Student: The target is a nuclear transport factor 2 family protein from a Chloroflexota bacterium.

Target sequence: MPLSLEDQLDIMELMARYNHAIDSSQPEDWADTFTEDGVFEGSAMTVRGREEMLAFVRNRDQSNPIRHWNNNILIDGDGDDATAKVYLVTFDVTGPPEVRVTGMYHDTLKRVDGQWKFTHRKVQADAS

Starting minibinder: PPPSEEELIEQALEADEEFKRTGSPEAKQELKRLIKQYFDDFGSANFDSPNYKRAQRIYDRVFPF

Computed backbone of the complex, before any changes:
Amino acid sequence: MPLSLEDQLDIMELMARYNHAIDSSQPEDWADTFTEDGVFEGSAMTVRGREEMLAFVRNRDQSNPIRHWNNNILIDGDGDDATAKVYLVTFDVTGPPEVRVTGMYHDTLKRVDGQWKFTHRKVQADAS
Amino acid sequence: PPPSEEELIEQALEADEEFKRTGSPEAKQELKRLIKQYFDDFGSANFDSPNYKRAQRIYDRVFPF
């Protein structure tokens, strides 16, 4: 069955929860956006499963606060499976806001026990 | 021969200081190269080790997540 409007809104809220959790250094909230065996595939490191995801957030240096911003979100899917392409910008907000990084996410998602979660989030950083 | 973990983390820390000092695109690219090499060569060993944490703090400044 095609994704409902509610499914698409729930997936967009999942992306917001990811950003709120990582920006506020909340390990459990961030790991909860992924399935138990989910994968974050970064440009230079890969984080696999919940234990590593908790450590990833706990290891972050919080001296330079950032803001994740997503837009231009394309969602496709059927039933309990979805994919997304997402524009990403992060800002360094230690002082006057400055662009830190730009790129894209390429996501696969699954609905598990009534909740959408990332099974795989790949980051494709722009050059610079 | 390829650098040891300690040699590579030291090179990455030196490159990070150069990037902080200059802000140059060339310094940023060299830093990114060293961090990628660190995780490629040593990243699976211990994700909560002191060297892994140092490398990740640099990762968090120059790569998206």
């Amino acid at each position: 069955m095609p994704l409902s409007l509610e499914d698409q809104l729930d997936i967009m809220e999942l992306m917001a929860r990811y950003n709120h959790a990582i920006d506020s250094s909340q390990p459990e909230d961030w790991a909860d956006t992924f399935t138990e065996d989910g994968v974050f595939e970064g440009s230079a490191m890969t984080v696999r499963g919940r234990e590593e995801m908790l450590a990833f957030v706990r290891n972050r240096d919080q001296s330079n606060p950032i803001r994740h911003w997503n837009n231009n979100i394309l969602i496709d899917g059927d039933g309990d499976d979805a994919t997304a392409k997402v524009y990403l910008v992060t800002f360094d907000v230690t002082g006057p806001p400055e662009v830190r990084v730009t790129g894209m996410y390429h996501d696969t998602l699954k609905r598990v026990d009534g909740q959408w979660k990332f099974t795989h989030r790949k980051v494709q950083a722009d050059a610079s | 021969p390829p650098p040891s973990e300690e040699e590579l983390i030291e090179q990455a820390l030196e490159a990070d200081e150069e990037f902080k000092r200059t802000g140059s695109p060339e310094a940023k690219q060299e830093l990114k190269r060293l961090i990628k090499q660190y995780f490629d060569d040593f990243g699976s060993a211990n994700f909560d080790s002191p060297n892994y944490k140092r490398a990740q703090r640099i990762y968090d400044r120059v790569f998206p997540f």

All structures and outcomes here are computed predictions, not measurements.

Binder Q56, in helix 3, touches target M45 and F56 and hydrogen-bonds to N59 and the F56 backbone. What's the binding outcome of Q56I?

Tutor: A predicted reduction. Isoleucine lies against target F56, N59 and R60 but cannot make either hydrogen bond, which may explain the loss. The starting design remains our template, the best so far.

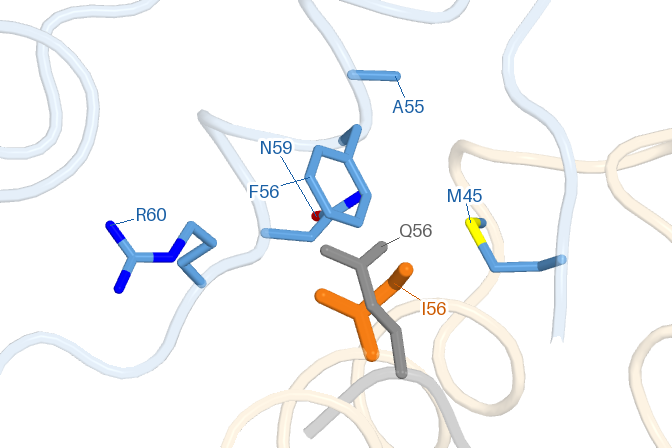
Q56I beside target M45, F56, N59 and R60, with the old side chain gray, the new one orange and target residues blue. Each close-up shows one of several predicted models, with close polar atoms joined by dashes; the text follows the consensus of the predictions, so the two can differ.

Student: Binder loop residue D48 has no stable contact, while D60 in helix 3 forms a salt bridge with target R60. Which binds more strongly, D48N+D60S or the template?

Tutor: The candidate is predicted to, and becomes the template. S60 rests against target R60 and hydrogen-bonds to the D61 backbone. A small polar group may suit that loop, though D48N could also contribute.

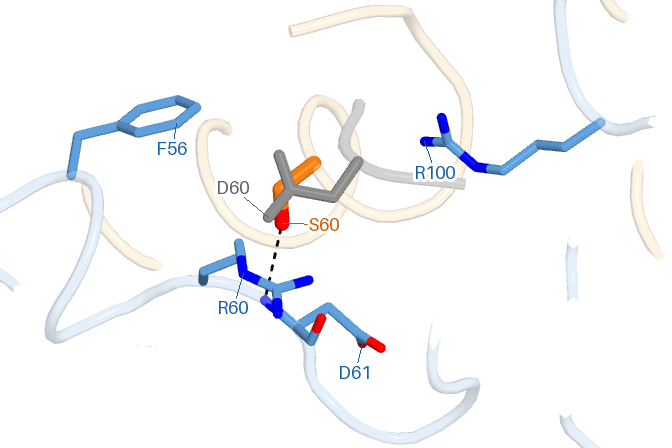
D60S with target F56, R60, D61 and R100.

Student: Binder Q56 touches target M45, F56 and N59, R57 meets N59 and D61, and S60 meets R60 and D61. Will the target be bound less tightly after Q56K+R57K+S60D?

Tutor: Yes, far less tightly in the prediction. K56 loses target M45, and neither lysine hydrogen-bonds to N59. Added positive charge near target R60 may be unfavorable, but no edit is isolated.

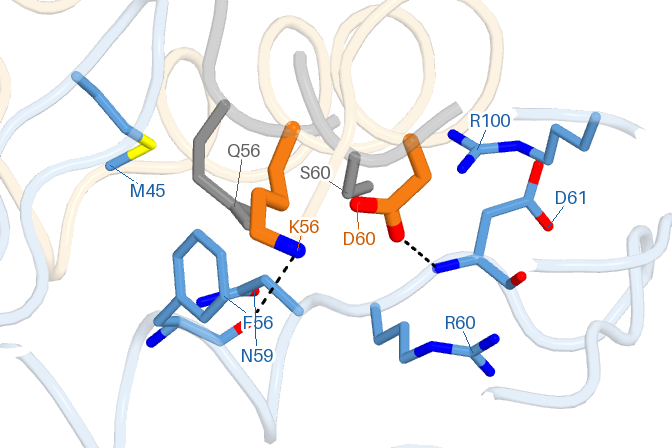
Q56K+S60D among target M45, F56, N59, R60 and D61.

Student: Binder F39 in helix 2 touches target M45, and P64 in the tail sits on target V101, V123 and A125. F39Y+P64A would impair recognition. True?

Tutor: True, a large impairment is predicted. Y39 still reaches target M45, while A64 retains only V101. I suspect reduced coverage of those hydrophobic strands, without excluding F39Y.

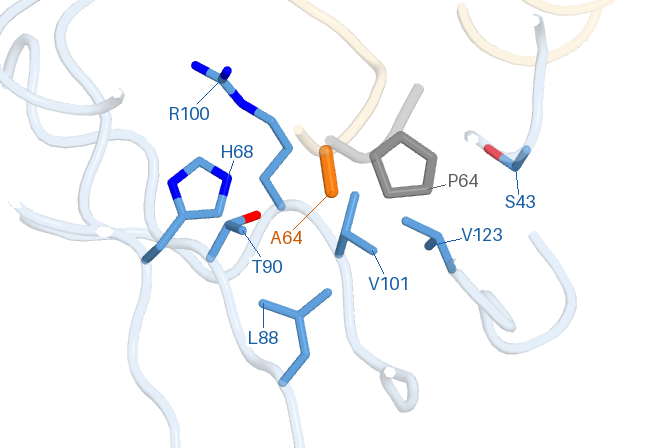
P64A near target S43, R100, V101 and V123.

Student: In the current template, Q56 still touches target M45 and hydrogen-bonds to N59 and the F56 backbone. Does Q56I leave binding unchanged here?

Tutor: No, predicted binding goes up, and I56 joins the template. It rests on target F56 and N59, while binder F63 gains target S43 and A44. The same edit hurts without D48N+D60S, so its value apparently depends on its surroundings, perhaps on binder position 60, one helical turn away.

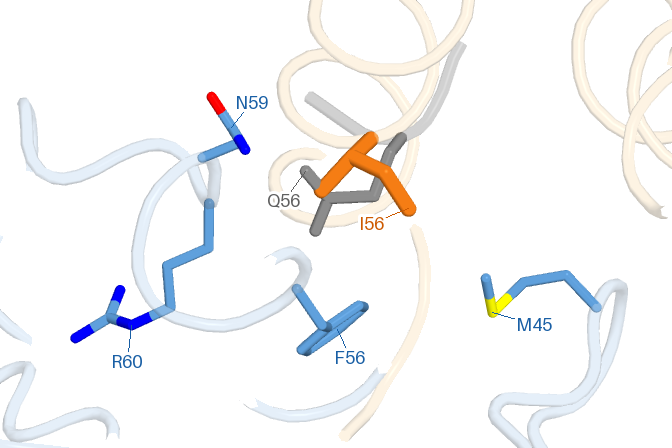
Q56I with target M45, F56, N59 and R60.

Student: Binder loop residue F47 touches target E51 and E52, and I56 touches target F56 and N59. What outcome is expected for F47P+I56N?

Tutor: Likely impaired relative to the template. P47 only grazes the target, although N56 regains target M45 and the F56 backbone bond. Losing two hydrophobic side chains may outweigh those gains.

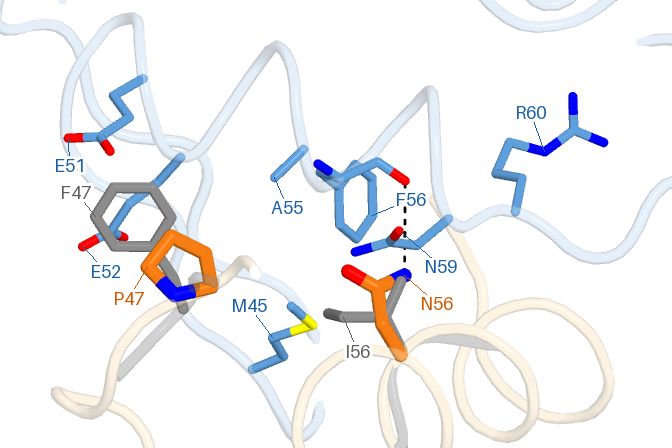
F47P+I56N with target M45, E52, A55, F56 and N59.

Student: In helix 3, binder Y59 hydrogen-bonds to the target's S43 backbone and covers A44, M45 and F56, while V62 brushes target R100. What's the binding outcome of Y59R+V62L?

Tutor: A large predicted reduction. R59 loses target S43 and A44, and L62 remains peripheral. Tyrosine's ring and hydroxyl probably fit that loop better, but V62L may share the blame.

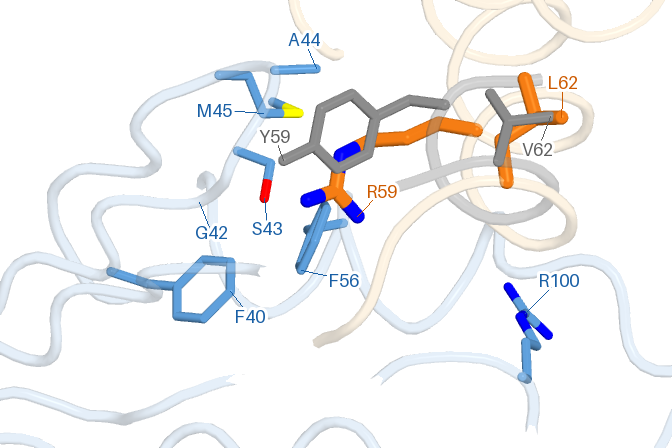
Y59R+V62L with target S43, A44, M45, F56 and R100.

Student: Binder K32 in helix 2 hydrogen-bonds to target S128, Y52 in helix 3 skims M45 and E52, and F63 in the tail lies on S43 and A44. How does K32Q+Y52M+F63Y rank against the template?

Tutor: The candidate appears stronger in the prediction and becomes the template. Y63 keeps the same partners, while Q32 and M52 hardly engage the target. Binder F47 trades target E51 for M45 and V47, and that more hydrophobic seat may be the benefit. No single edit can take credit.

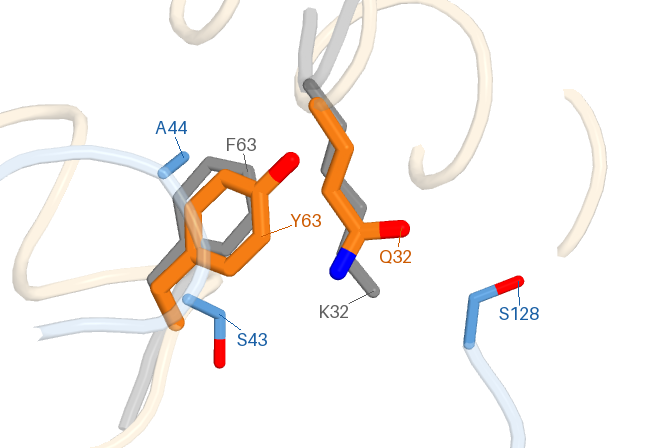
K32Q+F63Y beside target S43, A44 and S128.

Student: Binder K53 in helix 3 touches target N59, I56 touches F56 and N59, and Y63 touches S43 and A44. Will the target be bound less tightly after K53N+I56Y+Y63L?

Tutor: Yes, much less tightly, as modelled. N53 hydrogen-bonds to target N59, but L63 loses S43 and A44. Y56 takes up target M45 and A55 as binder F47 loses them, suggesting that the new ring displaces it.

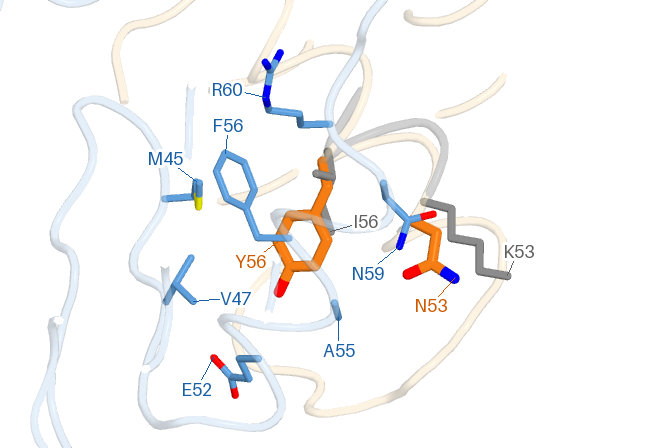
K53N+I56Y with target M45, A55, F56 and N59.

Student: Binder V62 only just reaches target R100. V62K would impair recognition. True?

Tutor: True, predicted recognition falls sharply. K62 is just as peripheral, so its contacts don't explain this. Valine might support the binder's own fold where the tail begins.

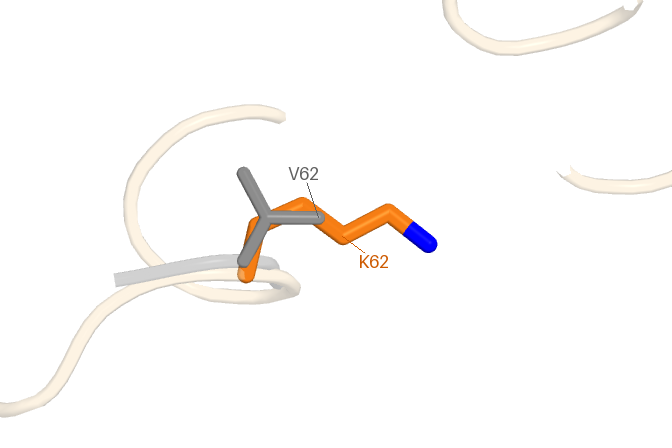
V62K, with no target residue close enough to draw.

Student: Binder P64 sits on target V101, V123 and A125. Does P64Y leave binding unchanged?

Tutor: No, computed binding drops steeply. Tyrosine adds target R100 and a hydrogen bond to S128 but loses V123. Compact proline probably fits this patch better, and its constrained backbone may help position the tail.

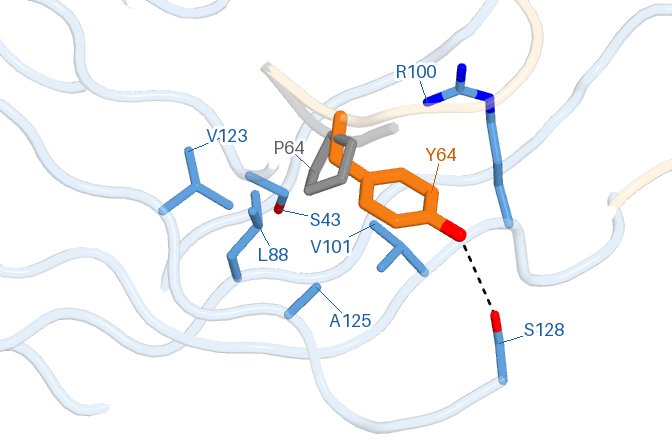
P64Y among target R100, V101, V123, A125 and S128.

Student: Binder I56 touches target F56 and N59. The terminal F65 nestles among target I22, F40, F56, R60, I66 and H68, its backbone hydrogen-bonded to Y18 and Y105. What's expected of I56N+F65I?

Tutor: Likely much worse than the template. N56 loses target N59. I65 keeps the backbone bonds, adds one to target H68 and reaches W30, but no longer packs against I66 or H68. It may fill the pocket less well than a ring.

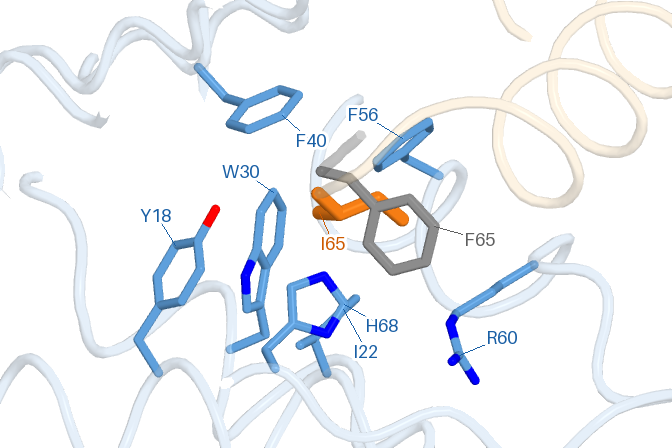
F65I with target Y18, I22, W30, F40, F56 and H68.

Student: Binder K53 and I56 both touch target N59, I56 also touches F56, and S60 bonds to the target's D61 backbone. What's the binding outcome of K53Q+I56M+S60D?

Tutor: A large reduction is predicted. D60 restores the salt bridge with target R60 but loses the D61 bond. M56 trades target N59 for M45, which binder F47 loses. The salt bridge seems unable to offset these shifts.

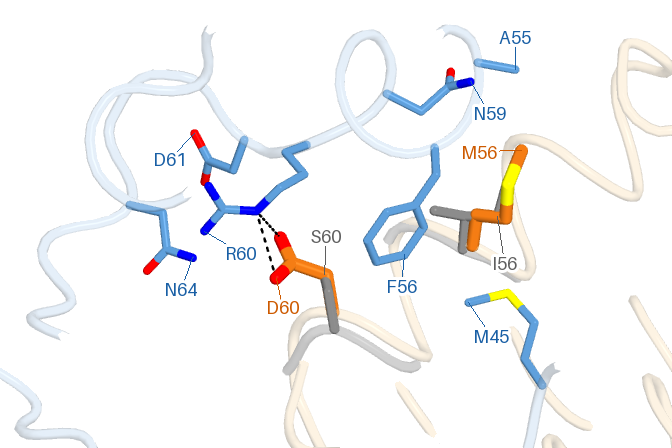
I56M+S60D with target M45, F56, N59, R60 and D61.

Student: Binder F65 fills the pocket around target I22, F40 and I66. Which binds more strongly, F65N or the template?

Tutor: The template, by a wide predicted margin. Asparagine hydrogen-bonds to target R60 but loses F40, I66 and the bond to Y105. A small polar side chain probably leaves this largely hydrophobic pocket underfilled.

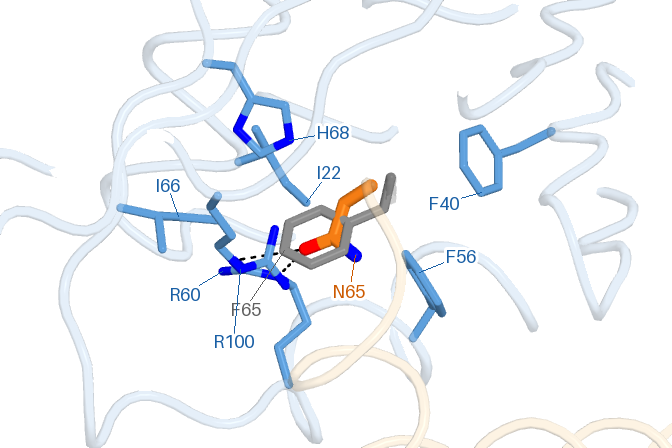
F65N among target I22, F40, F56, R60, I66 and H68.

Student: Binder R57 leans on target D61, and P64 on target V101, V123 and A125. Will the target be bound less tightly after R57K+P64N?

Tutor: Yes, far weaker binding is expected. K57 keeps target D61. N64 hydrogen-bonds to target S43 but loses A125, and binder F65 loses target F40. This fits the idea that proline positions the tail, though R57K may matter too.

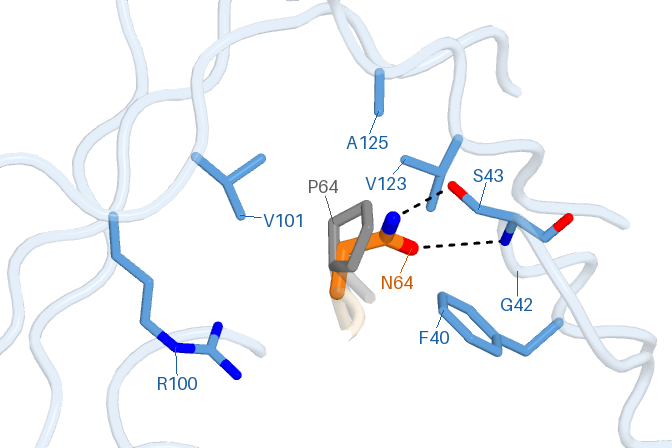
P64N near target F40, S43, V101, V123 and A125.

Student: Binder K53 touches target N59, and F65 occupies the pocket beside target R60. Does K53Q+F65Y leave binding unchanged?

Tutor: Yes, essentially unchanged in the prediction, so the template stays. Q53 still touches target N59. Y65 preserves the pocket contacts and adds a hydrogen bond to target R60, suggesting that the ring matters more than the extra bond.

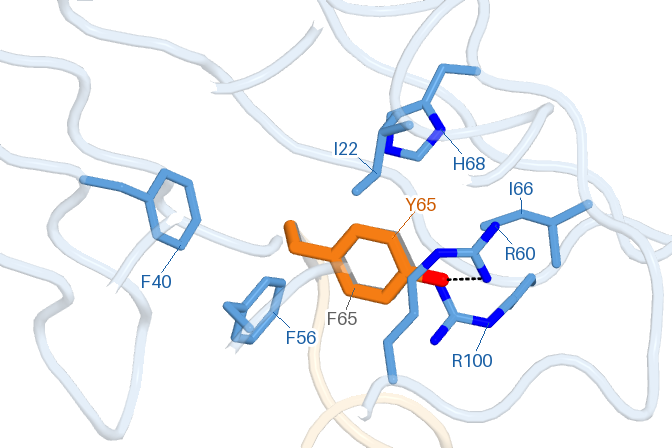
F65Y among target I22, F40, F56, R60, I66 and H68.

Student: Which design is best overall?

Tutor: The one carrying K32Q+D48N+Y52M+Q56I+D60S+F63Y. It is predicted to bind far better than the start, with a confidently modelled interface.

Its sequence: PPPSEEELIEQALEADEEFKRTGSPEAKQELQRLIKQYFDDFGSANFNSPNMKRAIRIYSRVYPF

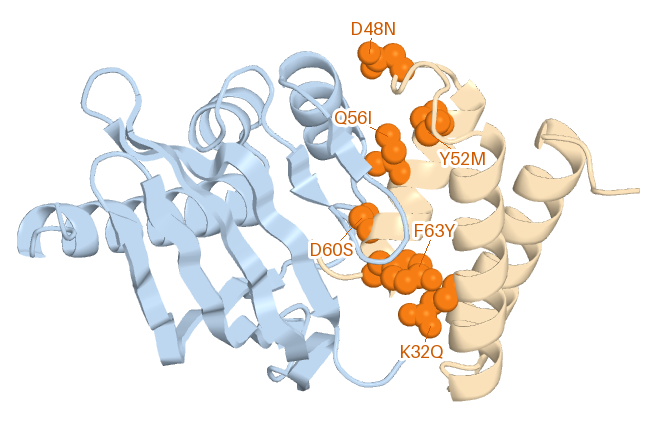
The final complex, with the target pale blue, the binder pale orange and side chains that differ from the start as orange spheres.

Student: What does this target want from a binder?

Tutor: The predictions favor an aromatic residue at binder position 65, filling the pocket while its backbone bonds to target Y18 and Y105. Before it, they favor proline at 64 on target V101, V123 and A125, and a ring at 63 against target S43 and A44.

Along helix 3, they favor keeping V62, and isoleucine at 56 against target F56 once D48N+D60S is present. Combined edits also point, less certainly, to binder Y59 on the target's S43 loop, a small polar S60 beside target D61, and binder F47 on target M45 and V47.

They argue against replacing binder P64, removing the ring at 65, or putting lysine at 62. New hydrogen bonds or salt bridges generally do not rescue candidates that give up hydrophobic packing.